The starting design is a 91-residue minibinder that lays a β-sheet against the small ribosomal subunit protein bS20 from Acidobacteriota. All the structures and binding outcomes here are computed, not measured.

The target sequence: MANHKSAAKKAKQDIARRARNRAGKSRLRTELKKIRKLIQEGSSEAVTKLPAMYSLIDRSAKKGFIHQNAADRLKARLASHMPAAQ

The starting binder: SEEELLRAARRAVRRIIEAARIEDHDEAARRIRELVEEFKRRYPVFKVIPGVNVRGGVLEVIIAFMRRGLKYGAVEILKRGGNIEIIRATQ

Modelled complex:
Amino acid sequence: MANHKSAAKKAKQDIARRARNRAGKSRLRTELKKIRKLIQEGSSEAVTKLPAMYSLIDRSAKKGFIHQNAADRLKARLASHMPAAQ
Amino acid sequence: SEEELLRAARRAVRRIIEAARIEDHDEAARRIRELVEEFKRRYPVFKVIPGVNVRGGVLEVIIAFMRRGLKYGAVEILKRGGNIEIIRATQ
């Protein structure tokens, strides 16, 4: 009896967790698209927004929306496309 | 000086590329991480964004040397077995 109720509660928790992860990934993808466009356009706004983008990526990894290795790769690739120092 | 910082970042990129040639991928990764930590200690004005991963016979290196949102150096290497592909390198 109690095992069936516990299984149902776990199933609901799993559904909610997956929904949160999907939403978190979707937000990350949206913000990445925005800053990548700024970089492509050569906009100085990309430089201004980079710290906030790093923070979002780091939080996304901390919350488990993406793996830490993926977060490291994303940050490094964003940095590698920033304007060169002269 | 800016010229010194640019030269330091370029030197770090060259050393990372050389370290990637180490045949054992775990040893190569350890050496590259050591070079990054050495660089960070010597040049604390930089934000160094390291990404070194060894998985399934592949060594992946993606590193950028950043200051004030600008790129002073970057290197991206993919090594499969003994085959090294340098996708990006500032020199």
């Amino acid at each position: 009896m109690a095992n069936h109720k516990s299984a149902a509660k776990k199933a609901k928790q799993d559904i909610a967790r997956r929904a949160r992860n999907r939403a978190g990934k979707s937000r990350l993808r949206t913000e990445l698209k925005k800053i990548r466009k700024l970089i492509q356009e050569g906009s100085s706004e990309a430089v201004t927004k980079l710290p906030a983008m790093y923070s979002l990526i780091d939080r996304s990894a901390k919350k488990g929306f993406i793996h830490q290795n993926a977060a490291d790769r994303l940050k490094a690739r964003l940095a590698s496309h920033m304007p060169a120092a002269q | 000086s800016e010229e010194e910082l640019l030269r330091a970042a370029r030197r770090a990129v060259r050393r990372i590329i050389e370290a990637a040639r180490i045949e054992d991928h775990d040893e190569a990764a350890r050496r590259i991480r050591e070079l990054v930590e050495e660089f960070k200690r010597r040049y604390p004005v930089f934000k160094v964004i390291p990404g070194v991963n060894v998985r399934g016979g592949v060594l992946e290196v993606i590193i950028a040397f950043m200051r004030r949102g600008l790129k002073y150096g970057a290197v991206e290497i993919l090594k499969r077995g003994g085959n090294i592909e340098i996708i990006r390198a500032t020199q």

On the binder's first strand, K47 and I49 lie against target Y54, with I49 also reaching target K75 and A76. On the second, I62, A64 and M66 cover target A76, R77, A79 and M82. Binder E60 and E76 form salt bridges with target R73 and R77, respectively. The third strand follows the target's tail, where binder K71 pairs backbone to backbone with target P83 and A85. From the fourth strand, R88 hydrogen-bonds to target S80 and H81. Each variant is built on the running best, initially this design.

Is I62P/G69A expected to increase affinity for the target? No, a large decrease is expected. Binder I62 rests on target A76 and R77, and G69, in a loop, grazes target V47 and M82. The variant cannot be placed reliably. Proline lacks the backbone NH used in strand pairing and may disrupt the second strand, though the alanine could contribute too.

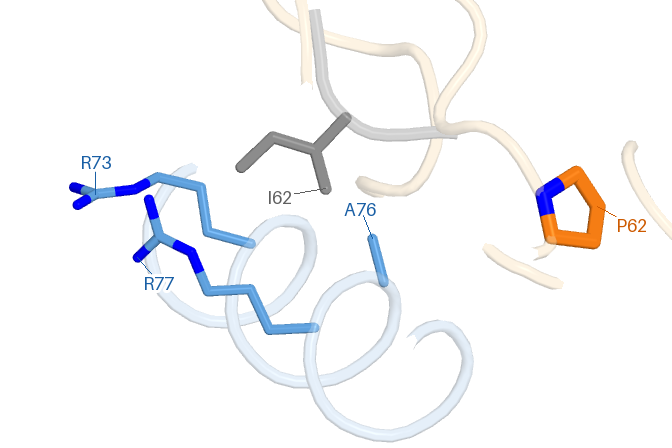
I62P laid onto the earlier pose near target R73, A76 and R77, with the old side chain gray, the new one orange and target residues blue. Only one of the repeated predictions is pictured each time, with dashes for its possible hydrogen bonds; the text follows the consensus of the predictions, so the two can differ.

What does K47Y/G69L do to affinity? Predicted affinity falls sharply. Binder K47 ordinarily leans on target Y54, but no dependable arrangement emerges for this variant. The loop glycine is again replaced, so its small size or backbone freedom may matter, although the tyrosine's effect cannot be separated out.

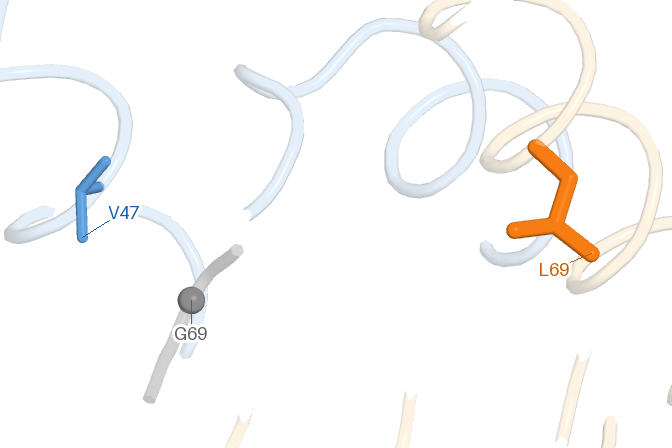
G69L laid onto the earlier pose, beside target V47.

Is R55E/E85R likely to harm binding? No, it is predicted to be neutral. These binder positions, on the first and fourth strands, make no lasting contact with the target before or after their charges are reversed. Binder E60 stops nestling against target R73 but keeps its salt bridge. The mutations are not kept.

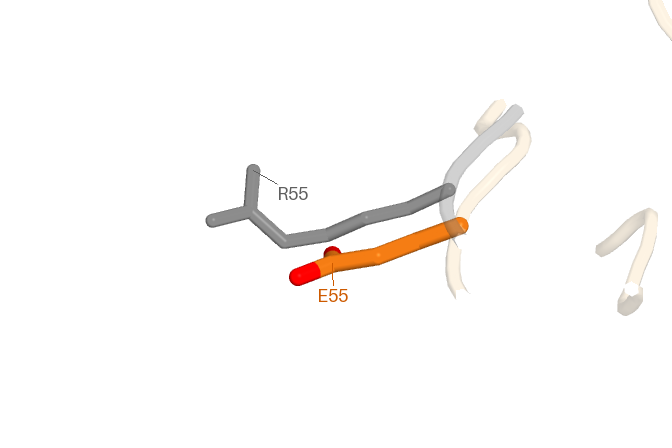
R55E, with no target residue near enough to draw.

With N53I/L70A, does the binder become less sticky? Yes, it is modelled as less sticky, and its placement becomes uncertain. Binder N53 only brushes target N69, whereas L70, on the third strand, sits against target P83 and A85. Shortening leucine to alanine plausibly removes nonpolar support for the tail, though N53I may share the blame.

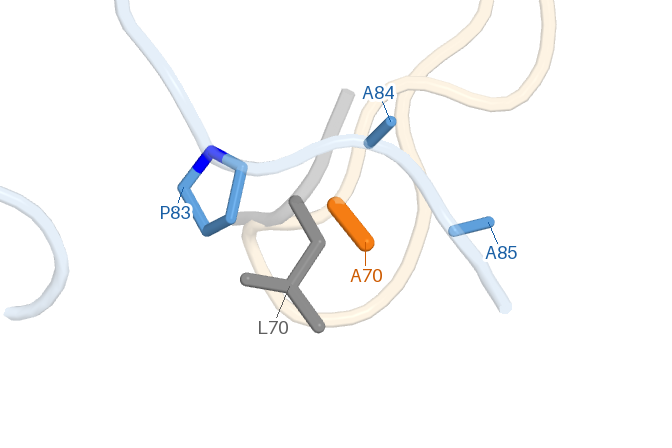
L70A with target P83, A84 and A85.

Should we expect E60D/E76D to enhance affinity or reduce it? It is expected to reduce it. Binder D60 still forms a salt bridge with target R73 but no longer lies along it, and binder D76 loses target R77. Binder A64 also parts from target A79. Aspartate has glutamate's charge but is a methylene shorter, which suggests that reach matters as well as charge.

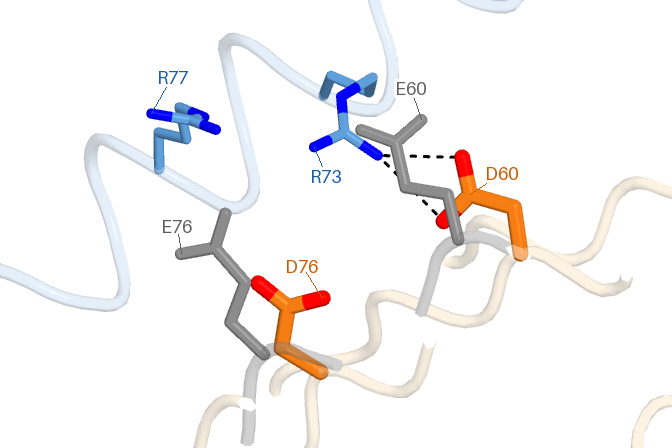
E60D/E76D with target R73 and R77.

Is K71I/E76V expected to raise affinity? No, a steep drop is expected. Besides pairing with the tail, binder K71 touches target S80 and A84 and hydrogen-bonds to the S80 backbone. The variant has no trustworthy pose. Isoleucine offers no side-chain hydrogen bond, and valine cannot form a salt bridge with target R77, so either change to the third strand could be costly.

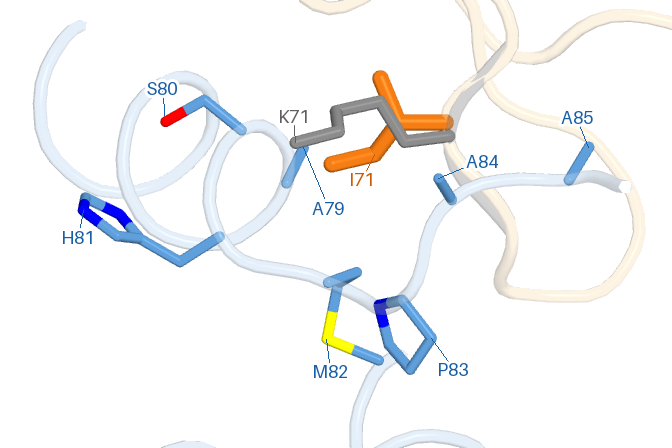
K71I laid onto the earlier pose, along target A79 through A85.

How does I49L affect affinity? Predicted affinity increases. On the first strand, leucine meets target Y54, K75 and A76, just as isoleucine does, so the contacts alone do not explain the gain. Perhaps moving the branch away from the backbone lets the side chain settle more comfortably. This variant becomes the running best.

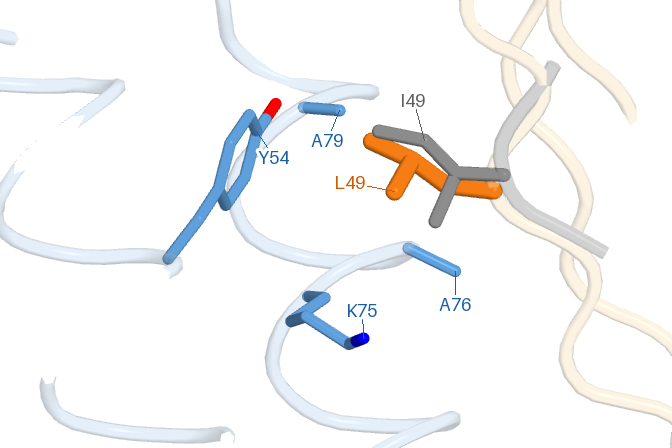
I49L with target Y54, K75, A76 and A79.

Is R68K/L70Y likely to hurt binding? No, the prediction is about unchanged. Binder loop position 68 skims target V47 as either arginine or lysine. Binder Y70 retains leucine's contacts with target P83 and A85 and adds target V47 and A84. There seems to be room for a ring but little reward for it, and neither mutation is carried forward.

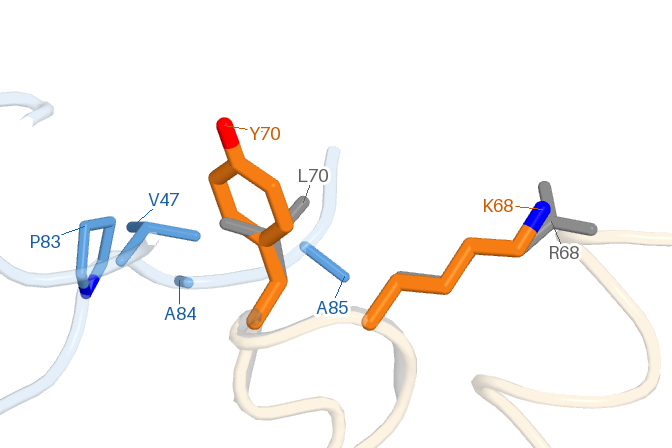
R68K/L70Y with target V47, P83, A84 and A85.

Does G51N/Q91I make the binder less sticky? No, it is predicted to be stickier. Binder G51, on the first strand, scarcely reaches target D72 and A76, while asparagine there rests against target R73. The binder's last residue gives up a faint contact with target A84. Binder R88 now presses on target H81, though it also nears the like charge of target R77. Filling the space beside target R73 is a plausible source of the gain, but neither mutation is isolated. Both join I49L in the running best.

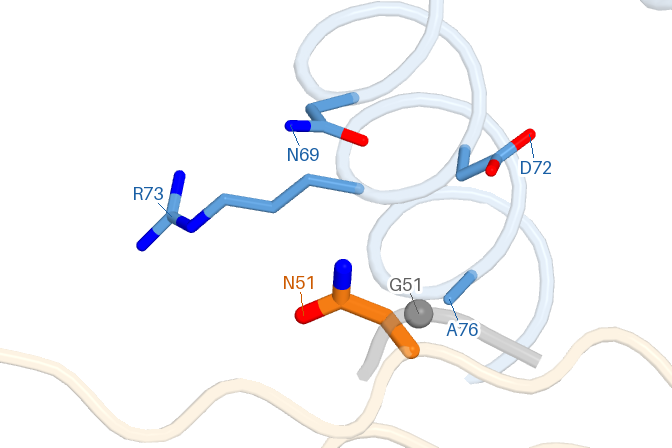
G51N with target N69, D72, R73 and A76.

Is E60N/K71A expected to be affinity-enhancing or affinity-reducing? It is expected to be reducing. Binder N60 offers target R73 a hydrogen bond in place of a salt bridge. Binder A71 preserves the backbone pairing but loses lysine's contacts with target S80, M82 and A84. Elsewhere, binder K47 leaves target Y54, while binder R10 and A64 pick up target A85 and S80, respectively. Those additions apparently fail to offset the losses.

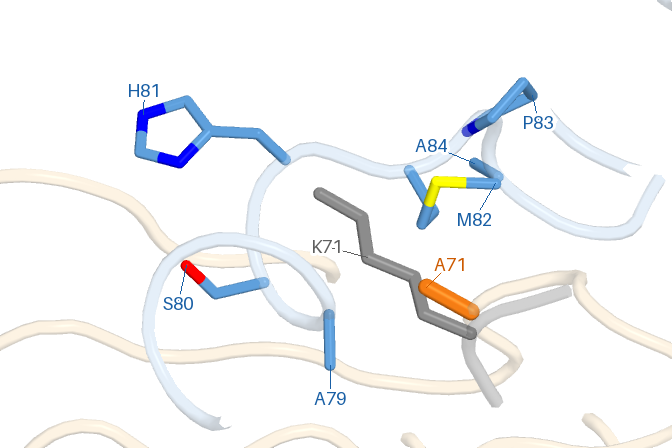
K71A with target A79 through A84.

Can we expect higher affinity from E60W/L70T? No, it is computed to be much lower. Tryptophan lies against target R73 but cannot complement its charge. The smaller, more polar threonine keeps target A85 and loses target P83, which binder K71 now touches. The missing salt bridge and the thinner cover on the tail may both count.

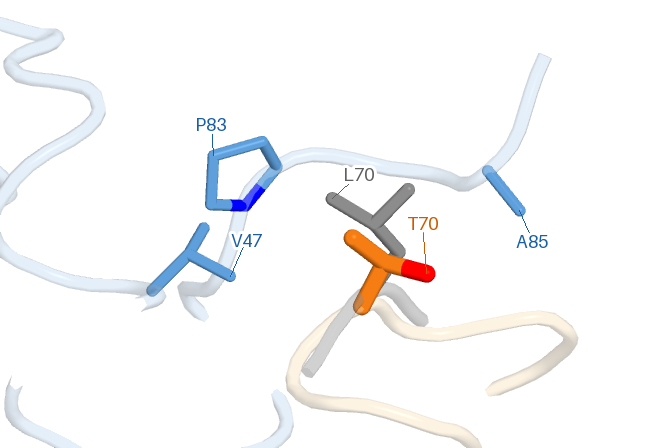
L70T with target V47, P83 and A85.

What is the effect of E60M alone? Predicted affinity decreases greatly, and no convincing bound pose is found. Methionine is long and flexible like glutamate but uncharged. With nothing else altered, the natural inference is that binder position 60 needs its negative charge opposite target R73.

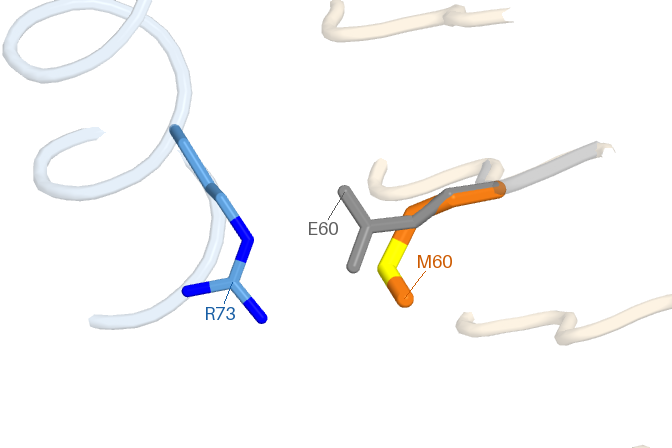
E60M laid onto the earlier pose, beside target R73.

Is G69V/E76S likely to be harmful? Yes, it is predicted to be very harmful. Binder G69 lightly touches target V47, L50 and M82, and binder E76 pairs with target R77, but where the variant sits is unclear. Valine may crowd or strain the loop, while serine is short and uncharged. The pair does not reveal which matters more.

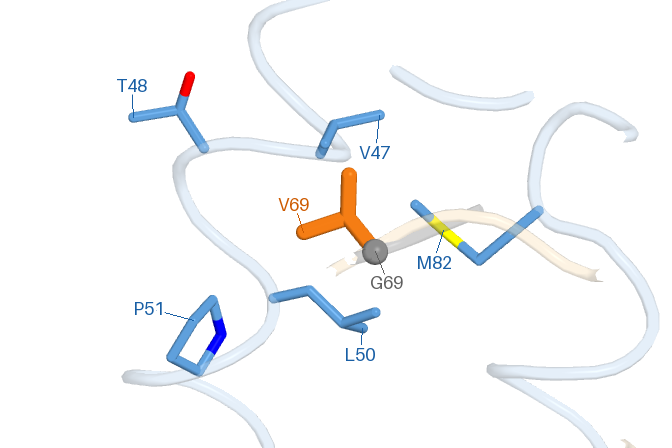
G69V laid onto the earlier pose, near target V47, L50 and M82.

With K71W/R88N, does the binder lose stickiness? Yes, it is modelled as far less sticky. Binder K71 runs alongside the target's tail, and binder R88 lies on target S80 and H81, hydrogen-bonding to the histidine. The new contacts cannot be assigned reliably. A bulky ring and a short amide may be poor substitutes for long, flexible side chains where the target's helix ends.

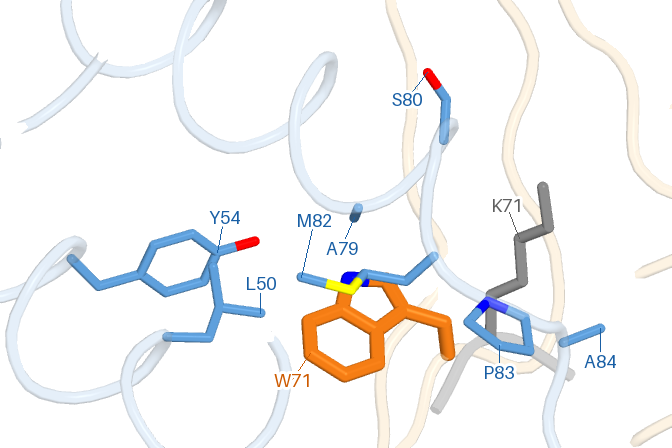
K71W with target residues including Y54, S80, M82 and A84.

Would L49Y enhance affinity or reduce it? It is expected to do neither. Tyrosine meets target Y54, K75 and A79, as leucine does in the running best, while binder K47 slips off target Y54. The site appears to accept either side chain, and neither branches next to the backbone as isoleucine does. Leucine stays.

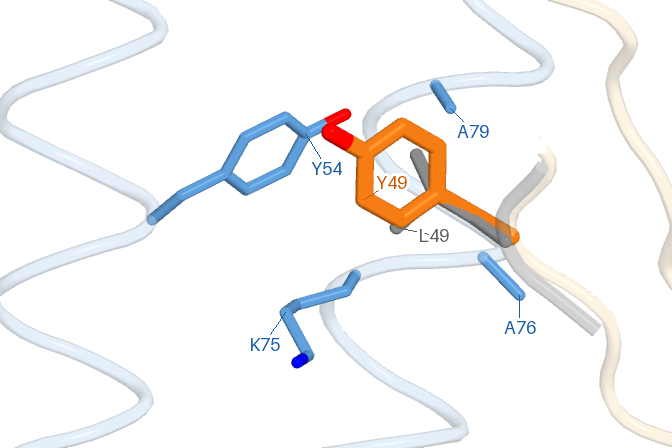
L49Y with target Y54, K75, A76 and A79.

Is N51F/N53D expected to increase affinity? Yes, an increase is expected. Where binder N51 contacts only target R73, phenylalanine spreads across target N69, D72 and R73. Binder position 53 goes from no stable contact to a glancing one with target N69. A flat ring can cover the carbon portions of polar side chains, which may explain the gain, though the aspartate could also help. Both mutations enter the running best.

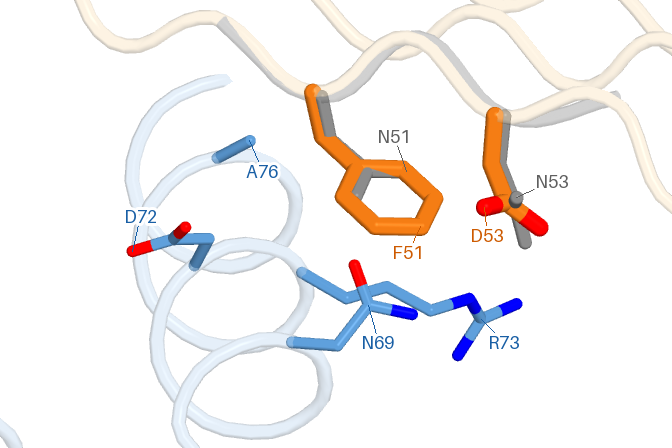
N51F/N53D with target N69, D72, R73 and A76.

How does affinity respond to P50W? There is no discernible predicted effect. Binder P50, on the first strand, hardly reaches target A76, and even tryptophan only grazes target D72 and A76. The extra bulk seems to find little to hold, and proline is retained.

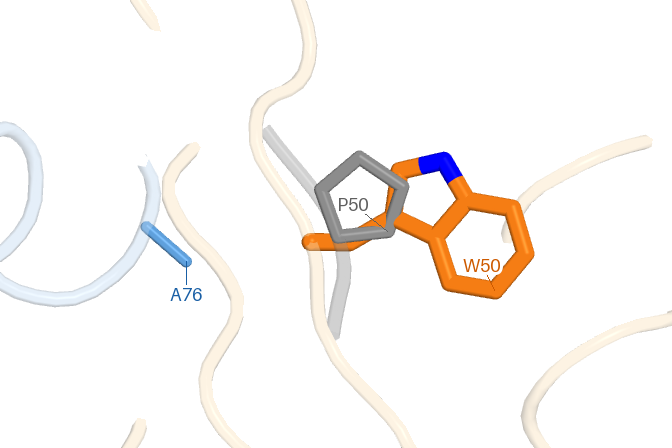
P50W with target A76.

Is F51D/Y72K likely to damage binding? Yes, severe damage is predicted. The mutations remove the ring lying over target N69, D72 and R73 and the third-strand tyrosine touching target A85, and the variant has no well-defined placement. Aspartate covers less surface and may be repelled by target D72, but the lysine's share is unknown.

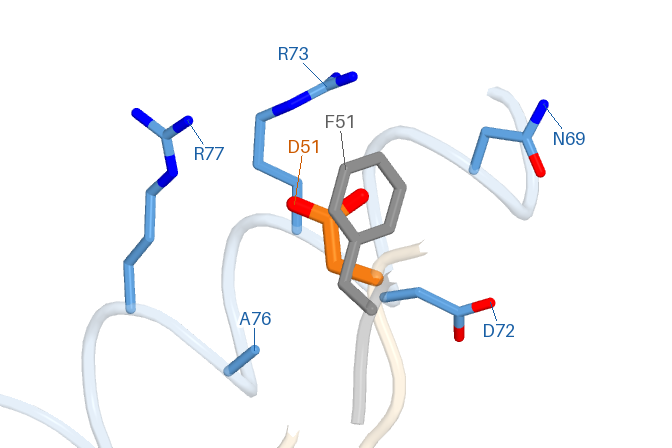
F51D with target N69, D72, R73, A76 and R77.

Does E60P leave the binder less sticky? Yes, it is computed to be far less sticky. Proline has no sustained target contact, so the salt bridge to target R73 disappears. The interface also shifts: binder L49 loses target A76 and A79, and binder F51 loses target N69. Binder K47 gains a salt bridge to target D58, and binder M66 and L70 reach target Y54 and V47, respectively. These apparently cannot make up for the lost charge and a possibly distorted strand.

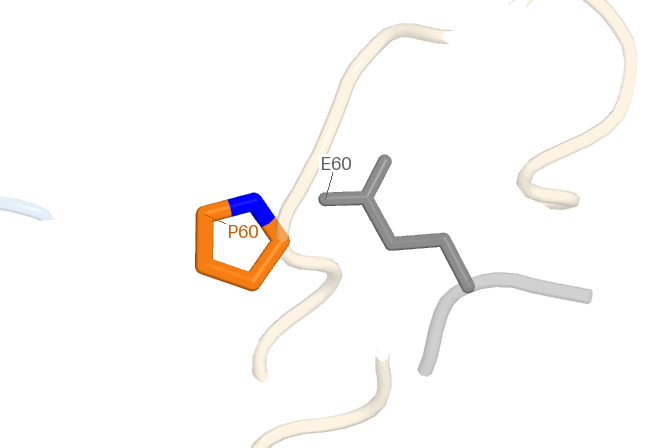
E60P with the old binder laid onto the new pose, and no target residue near enough to draw.

The best design overall carries I49L/G51F/N53D/Q91I relative to the start. It is predicted to bind far better, with a confidently modelled interface.

Its sequence: SEEELLRAARRAVRRIIEAARIEDHDEAARRIRELVEEFKRRYPVFKVLPFVDVRGGVLEVIIAFMRRGLKYGAVEILKRGGNIEIIRATI

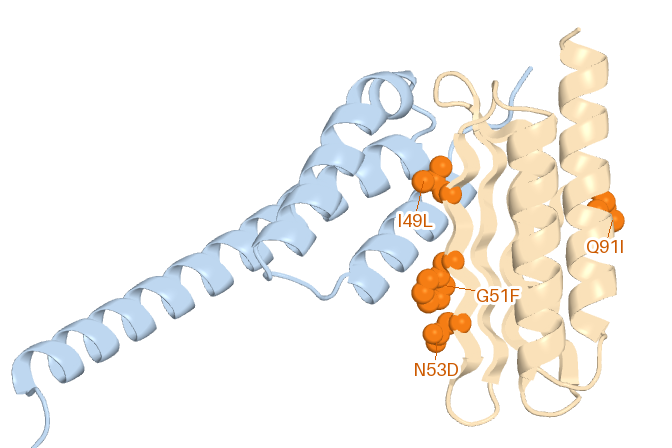
The whole final complex, with the target pale blue, the binder pale orange and side chains that differ from the start as orange spheres.

So what does this target want from a binder? The predictions favor glutamates at binder positions 60 and 76, facing target R73 and R77. The evidence is firmest for E60, since E76 changes only alongside other mutations. They favor leucine at binder position 49, against target Y54, K75, A76 and A79, with tyrosine about as good. They also favor phenylalanine at binder position 51, over target N69, D72 and R73, though its contribution is not separated from that of binder D53. Binder I91 has no demonstrated benefit of its own.

Along the target's helix, the favored design keeps nonpolar binder I62, A64 and M66. Toward the tail, it keeps binder K71 with its backbone pairing and side-chain contacts, a large side chain at binder position 70, where leucine or tyrosine serves, and binder Y72 and R88. Those preferences, like that for glycine at binder position 69, rest on paired mutations or on contacts alone. The predictions argue against shortening or neutralizing the glutamates and against proline in the second strand, and more tentatively against enlarging the loop glycine or placing an acid at binder position 51.